# Mutational analysis of a nanobody designed against a ribosomal protein acetyltransferase

## The target and its site

The target is the 30S ribosomal protein S5 alanine N-acetyltransferase from Rhodobacterales, or possibly one domain of it. The binder is a nanobody of 118 residues, numbered sequentially rather than by an antibody scheme.

Target sequence: MNLFSKTKPIIISERLILRLPVIADYENWVVLRKKSEDFLNQWEPEKDVNYYSKNFFKKRVKWAKKNFDLNIVLHFFIFLRSNYQLVGGITLDNIRYGPFQSATLGYWLGEEFSKKGIMTESLNSVMIYASNNVGISRIEAATLPNNIASRRLLEKCNFKYEGVGQYYLQIRGKWQHHILYAITFDSRKSKSKKQLGF

Starting nanobody: EVQLQASGGGLVQPGGSLRLSCAASGITFSKYDVSWYRQAPGKQREVVATIFSAGDTSYQDSVEGRFTISRDMAKNTVYLQMNSLKPEDTAVYFCNALNIKDDDGDYWGQGTQVTVSS

Computed backbone of the complex, before any changes:
């Protein structure tokens, strides 16, 4: 079995492959993250001093696999189908079942791949996967008020504004308010769902 | 034609107060997030306060508790009440109206100077 057949794609779309990270992704991930650091870090929590180390990345790979198998986190790397280049990541975490059937969305894209419709395609594909394969019907997202690109992406993907989360997340060492968005799928709105009782 | 007219700037002593006004014509604020930004010499423009179309508000840490953003829908005007002013609040203040659902719906007013000095 070769490397490509060991790393099974989870989601395939028109231009993209989404799959779990593997240890072999480390060098490409470090290069992409560091190249895009100024573009990304203004929107993200402060990072551990060992964030870019190979040992820390190995723990992330193990964590992603374990939580995927438990159906509580979907931590995907995004690749171009054309040349298998890593371009970003998209995560559903805090997946909760029973009366919740919901998850929390996070994503990032390398700077050179922005404004090309890649994250729109990724998010739409993940929402279909979440509905059909995970059985969740609500996805929540939060973004800094001045992250206009992220807000426009969420609006384009039909997320609905739900309010301001006061002191929602610590970004660059400061607790910051966030704009709260969510999308609910038609399956949650159907009266037939009440027969499941959760 | 859309116009945002910012006013109310001036010179005040530390600890003083000012009220900035942003009056709009050509749009109604009901579908817009309205923000006050400021820019000090040699600094990047930064958001100070926002009132979202739904009525929620958000503030920069350095002004929270001292500044209050509000709107009067009958007058189509957004206000920034600035209390307990400090020298570091000295900047040109700009109002911005953004319709997040309309790529062309991003409008800026002219700046108004606020100077806090003894």
């Amino acid at each position: 079995m070769n490397l490509f057949s060991k790393t099974k794609p989870i989601i395939i779309s028109e231009r993209l492959i989404l799959r779990l990270p593997v240890i072999a992704d480390y060098e490409n991930w470090v290069v992409l993250r560091k190249k895009s650091e100024d573009f990304l870090n203004q929107w993200e929590p402060e990072k551990d001093v060992n964030y870019y180390s190979k040992n820390f990345f190995k723990k992330r790979v193990k964590w992603a696999k374990k939580n995927f198998d438990l159906n509580i986190v979907l931590h995907f790397f995004i690749f171009l189908r054309s040349n298998y280049q890593l371009v970003g990541g998209i995560t559903l975490d805090n997946i909760r079942y029973g009366p919740f059937q919901s998850a929390t969305l996070g994503y990032w894209l390398g700077e050179e791949f922005s404004k090309k419709g890649i994250m729109t395609e990724s998010l739409n594909s993940v929402m279909i996967y979440a509905s059909n394969n995970v059985g969740i019907s609500r996805i929540e997202a939060a973004t800094l008020p001045n992250n206009i690109a992220s807000r426009r992406l969420l609006e384009k993907c039909n997320f609905k504004y739900e309010g301001v989360g006061q002191y929602y997340l610590q970004i660059r060492g400061k607790w910051q308010h966030h704009i709260l968005y969510a999308i609910t799928f038609d399956s949650r709105k159907s009266k037939s769902k009440k027969q499941l009782g959760f | 034609e859309v116009q945002l007219q910012a006013s109310g700037g001036g010179l005040v002593q530390p600890g003083g107060s000012l009220r900035l006004s942003c009056a709009a014509s050509g749009i109604t604020f009901s579908k817009y997030d309205v923000s006050w930004y400021r820019q000090a010499p040699g600094k990047q423009r930064e958001v100070v306060a926002t009132i979202f179309s739904a009525g929620d508000t958000s503030y920069q840490d350095s002004v929270e508790g001292r500044f209050t953003i509000s709107r009067d829908m009958a007058k189509n005007t957004v206000y920034l009440q600035m209390n307990s002013l400090k020298p570091e609040d000295t900047a040109v203040y700009f109002c911005n109206a953004l319709n997040i659902k309309d790529d062309d719906g991003d409008y800026w007013g002219q700046g108004t100077q606020v100077t806090v000095s003894s």

The site includes helical residues (Ile148, Arg151, Arg152, Glu155), strand residues (Tyr161, Gly163, Val164, Lys174, Ile179) and loop residues (Pro145, Tyr167, His177). Initially, the nanobody's CDR2 covers the strands, while CDR1 and CDR3 face the helical part. All structures and outcomes here are computed by a structural model and, though plausible, remain untested by experiment. Each trial is compared with the parent sequence, the best design up to that point.

## D56R+L98E

With D56R+L98E, predicted affinity falls. In the parent sequence, Asp56 of CDR2 hydrogen-bonds to the target's Tyr161 and rests against Val164, while Leu98 of CDR3 lies on the target's Ile148. The variant cannot be placed reliably. Reversing the first residue's charge or putting a carboxylate against a hydrocarbon could each be responsible.

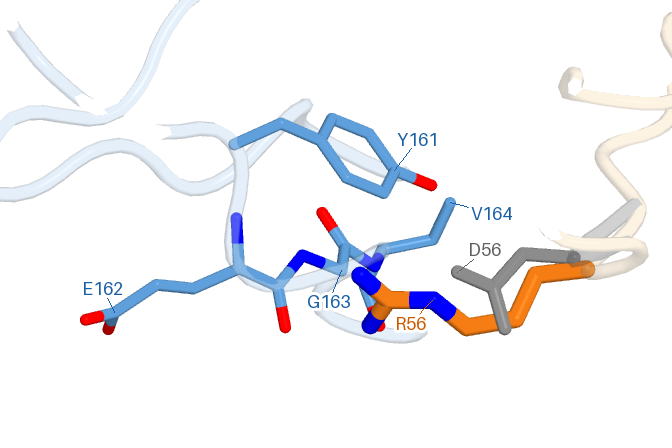
D56R, laid onto the parent's pose near target residues Tyr161, Glu162, Gly163 and Val164, with the old side chain gray, the new one orange and the target's residues blue. Only one of the repeated predictions is pictured each time, with dashes for its possible hydrogen bonds; the text goes by what most predictions agree on, which may be fewer bonds.

## D102E

The CDR3 mutation D102E scores below the parent sequence. Asp102 only grazes the target's Arg152, yet lengthening it by a methylene leaves the binding mode uncertain. So marginal a contact does not explain the result.

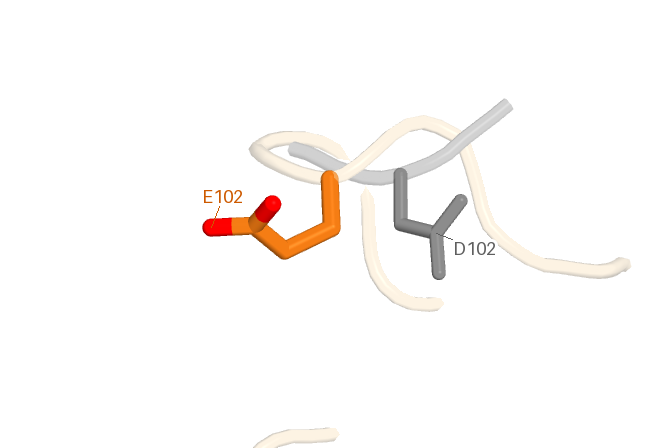
D102E, with no target residue close enough to be drawn.

## S53A+D103E

S53A+D103E improves the modelled interface and is carried forward. Position 53 in CDR2 has no lasting contact with the target as either residue. In CDR3, Asp103 forms a salt bridge with the target's Arg152, whereas Glu103 merely brushes it. The nanobody's Ile100 gains contact with the target's Ile148, and framework Glu64 loses its hydrogen bond to the target's His177. Better seating of Ile100 may outweigh the polar losses, but neither mutation can be credited alone.

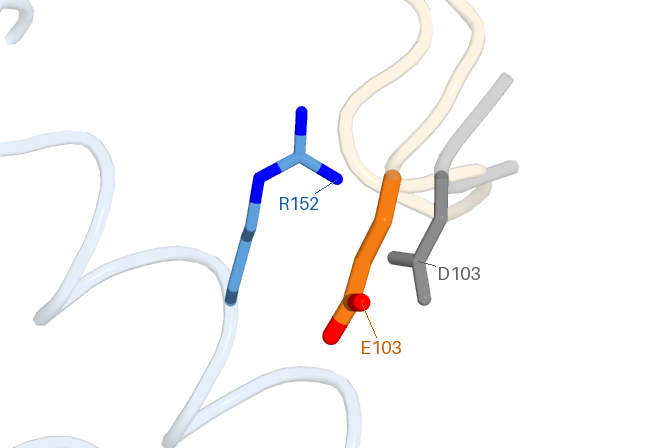
D103E beside the target's Arg152.

## A54P

A54P is predicted to be harmless but no better, so alanine stays. Both residues at this CDR2 position lie against the target's Tyr161, suggesting that either small nonpolar side chain suits the ring. A backbone hydrogen bond from the nanobody's Asp102 to the target's Arg152 disappears without evident cost.

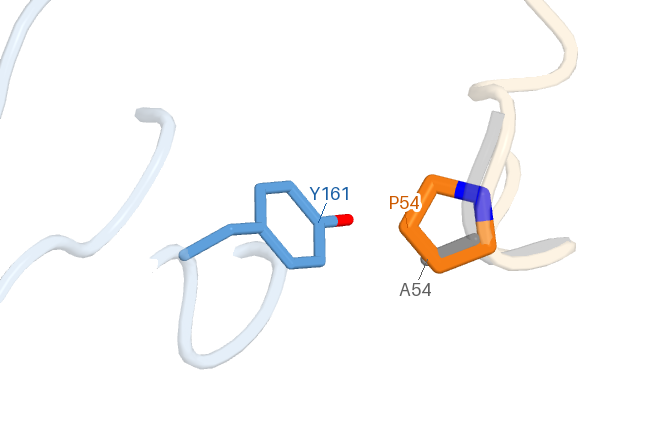
A54P beside the target's Tyr161.

## D33N

Predicted affinity falls steeply with D33N. Asp33, in CDR1, forms a salt bridge with the target's Arg151, and the asparagine variant has no dependable pose. Since asparagine is nearly the same size but neutral, the charge is probably what matters.

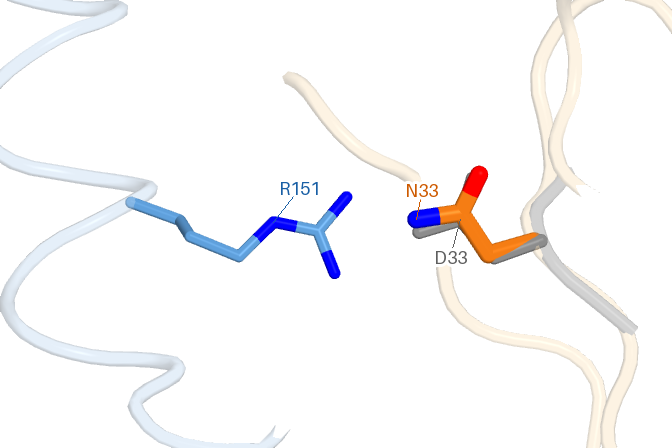
D33N, laid onto the parent's pose, with the target's Arg151.

## T57V+E103Y

Under T57V+E103Y, the modelled interface deteriorates. Valine, like threonine at this CDR2 position, only skims the target's Val164. Tyr103 lies more fully against the target's Arg152 than glutamate does, and the nanobody's Phe52 gains contact with Arg151. Losing a negative charge near the arginines may offset these gains, although the two mutations are not separated.

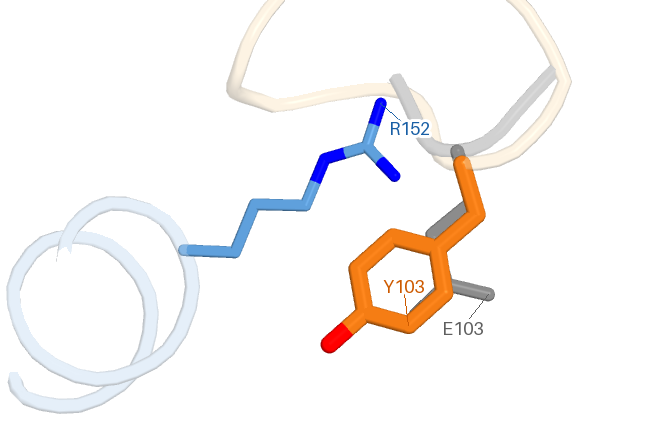
E103Y beside the target's Arg152.

## I100G

I100G scores far below the parent sequence. Ile100 of CDR3 nestles among the target's Ile148, Arg151, Arg152 and Glu155, and its backbone hydrogen-bonds to Arg152. With glycine, the model finds no convincing arrangement. Long charged side chains have nonpolar stems, which isoleucine can cover; glycine presumably leaves them exposed and loosens the loop.

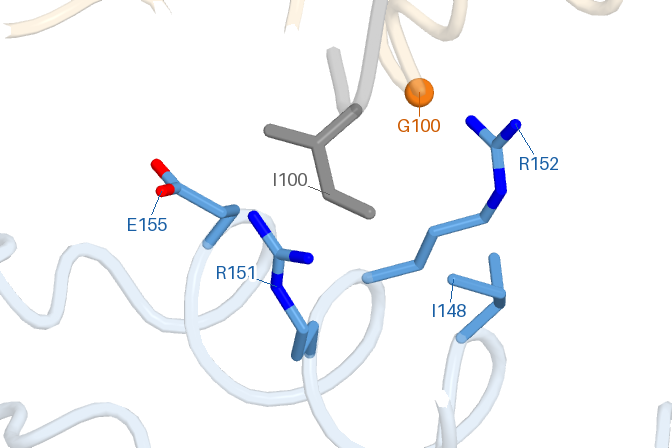
I100G, laid onto the parent's pose, with target residues Ile148, Arg151, Arg152 and Glu155.

## S58L

S58L raises predicted affinity sharply and joins the parent sequence. Ser58 of CDR2 scarcely reaches the target's His177, whereas leucine settles against Pro145, Val164 and His177. Covering this largely nonpolar patch apparently more than repays two losses: the nanobody's Phe52 leaves Pro145, and its Glu64 no longer hydrogen-bonds to the target's Tyr167.

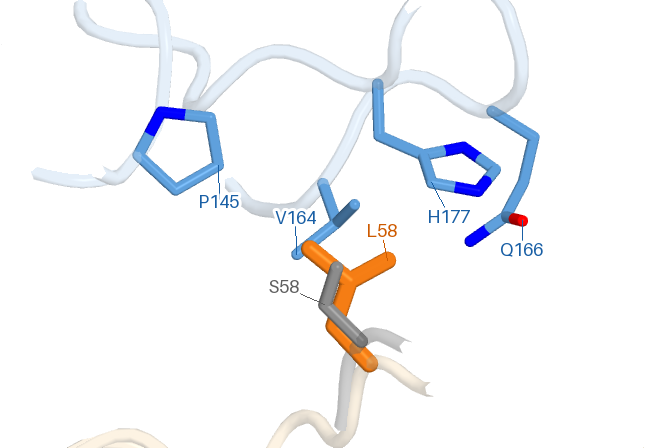
S58L with target residues Pro145, Val164, Gln166 and His177.

## L58F

L58F is predicted to be very harmful. Phenylalanine retains leucine's contacts with the target's Pro145 and His177 but misses Val164, and the nanobody's Ile100 leaves the target's Ile148. A contact from Phe52 to the target's Arg151 and the restored Glu64 bond to Tyr167 do not compensate. The flat, rigid ring probably fits the patch less well than a branched chain.

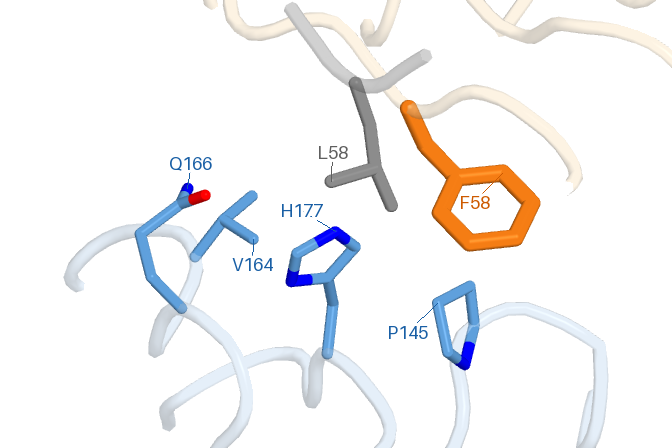
L58F with target residues Pro145, Val164, Gln166 and His177.

## L58G+I100P

The double mutation L58G+I100P lowers predicted affinity greatly. No trustworthy pose emerges. Glycine removes the side chain covering the target's Pro145, Val164 and His177, while proline shortens the one lying on the helix, constrains the backbone and lacks an amide hydrogen. Either change could suffice.

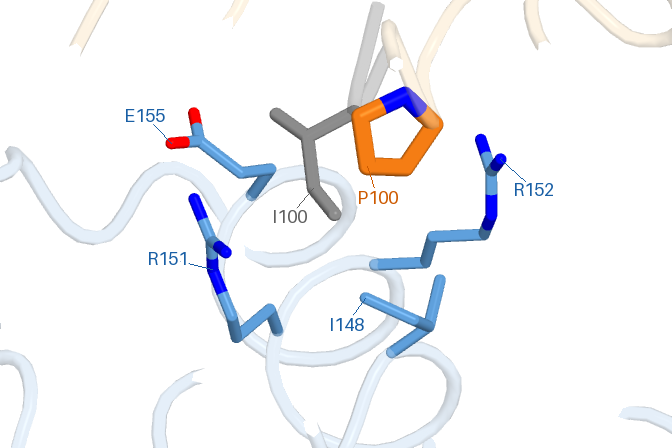
I100P, laid onto the parent's pose, with target residues Ile148, Arg151, Arg152 and Glu155.

## F52L

F52L scores above the parent sequence and is retained. Phe52 of CDR2 contacts the target's Val164 and Ile179; leucine keeps Ile179 and exchanges Val164 for Tyr161. With the nanobody's Leu58 already covering Val164, a smaller, more flexible side chain may fit the remaining surface better.

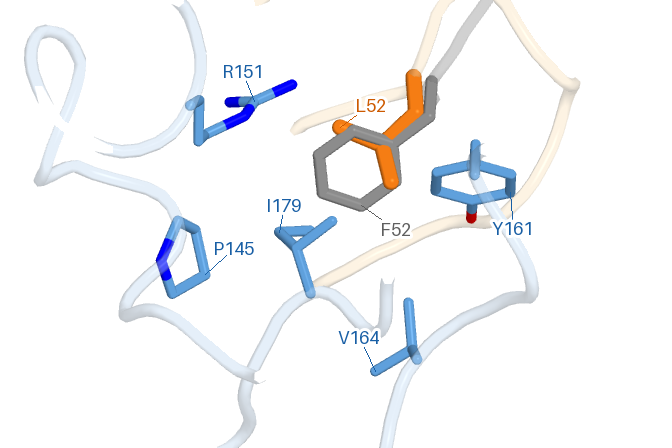
F52L with target residues Pro145, Arg151, Tyr161, Val164 and Ile179.

## L58F+K101E

With L58F+K101E, the modelled interface deteriorates badly. This time Phe58 keeps leucine's partners and also reaches the target's Ile179. In CDR3, Lys101 lightly touches the target's Arg152 and Glu155, whereas Glu101 brings a negative charge close to Glu155. Repulsion is plausible, but L58F alone was already very costly in the earlier parent, so the share due to K101E is unknown.

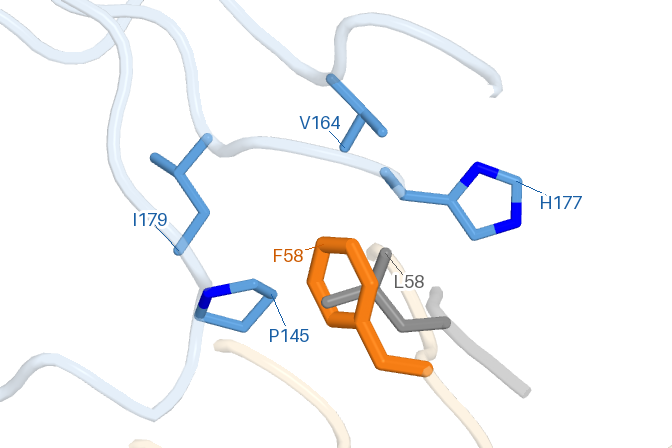
L58F with target residues Pro145, Val164, His177 and Ile179.

## D33R

D33R is predicted to be severely harmful. A long, positive side chain replaces the salt-bridge partner of the target's Arg151, and the nanobody's placement becomes uncertain. Together with D33N, this suggests that the position needs a negative charge.

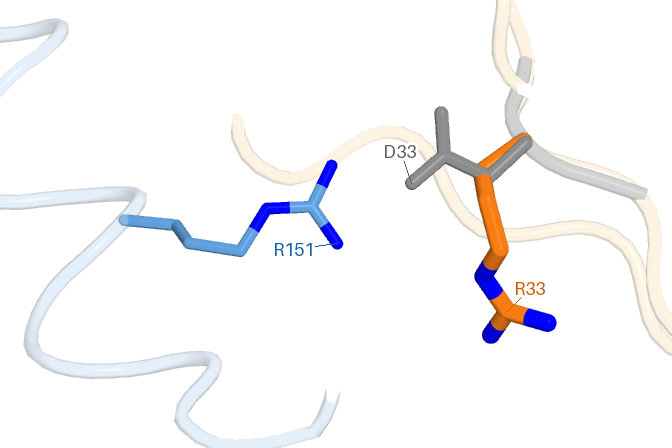
D33R, laid onto the parent's pose, with the target's Arg151.

## K101Y

For K101Y, predicted affinity drops a long way. Unlike the loosely engaged lysine, tyrosine both rests on and hydrogen-bonds to the target's Glu155, and the nanobody's Glu64 regains its bond to the target's Tyr167. However, the target's Arg152 loses a hydrogen bond to the backbone of Asn99 and side-chain contact with Ile100. The ring may draw CDR3 away from Arg152; like K101E, the mutation also removes a positive charge near Glu155.

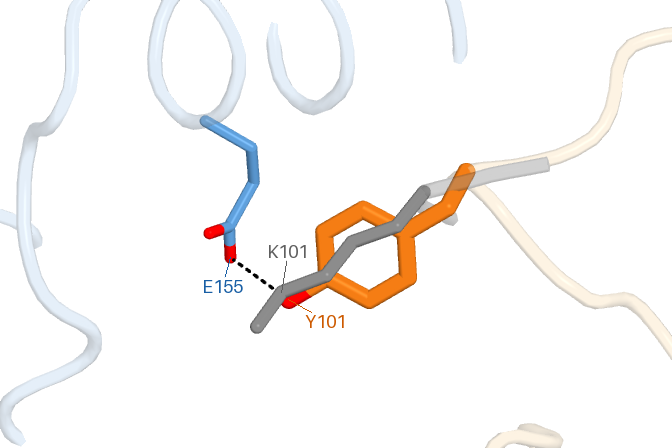
K101Y beside the target's Glu155.

## I100F

The I100F variant scores far below the parent sequence. Phenylalanine preserves all of isoleucine's contacts, and the nanobody's Lys101 gains a salt bridge with the target's Glu155. Yet the target's Arg152 loses the Asn99 backbone bond and its contact with Glu103, and framework Asp61 loses its salt bridge with the target's Lys174. The bulkier ring seems to fit only by shifting the rest of the nanobody.

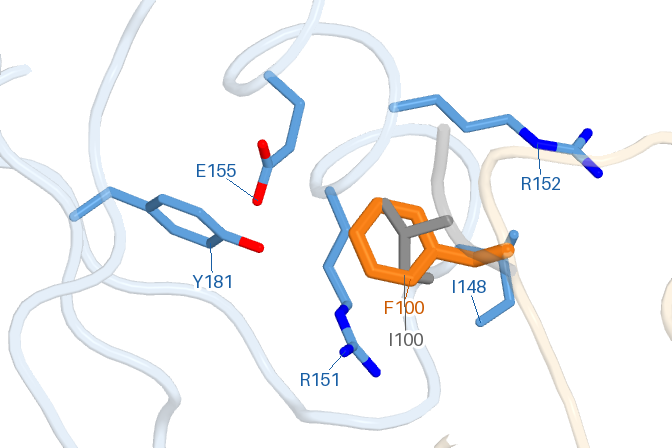
I100F with target residues Ile148, Arg151, Arg152, Glu155 and Tyr181.

## The resulting design

The best design carries F52L+S53A+S58L+D103E. It scores far above the starting nanobody, and its predicted interface is moderately confident.

Final nanobody: EVQLQASGGGLVQPGGSLRLSCAASGITFSKYDVSWYRQAPGKQREVVATILAAGDTLYQDSVEGRFTISRDMAKNTVYLQMNSLKPEDTAVYFCNALNIKDEDGDYWGQGTQVTVSS

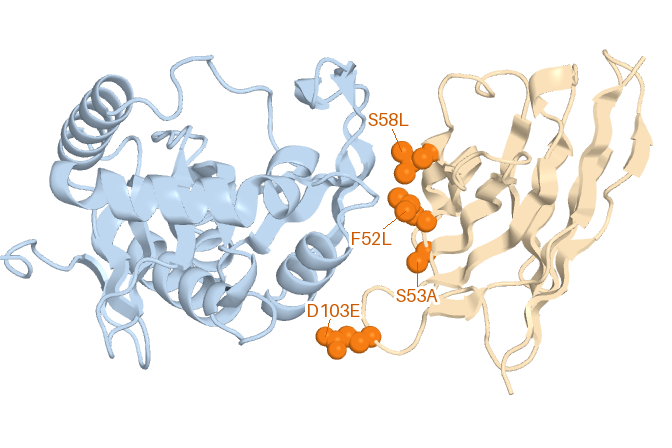
The final complex, with the target pale blue, the nanobody pale orange and the side chains that differ from the start as orange spheres.

## What the target wants from a binder

The predictions favor an acidic residue at nanobody position 33, opposite the target's Arg151, and branched aliphatic side chains at three other positions. Ile100 lies on the target's helix, Leu58 covers Pro145, Val164 and His177, and Leu52 meets Tyr161 and Ile179.

In supporting roles, alanine or proline at position 54 suits the target's Tyr161, and Asp56 hydrogen-bonds to it. Leu98 covers the target's Ile148, Asp61 pairs with Lys174, and Glu103 and the backbones of Asn99 and Ile100 engage Arg152.

The predictions argue against neutralizing or reversing the charge of Asp33, stripping the side chain from position 100, lengthening Asp102 or replacing Lys101 with tyrosine. They also disfavor phenylalanine at positions 52, 58 and 100, where a well-fitting aliphatic chain appears to be worth more than added bulk.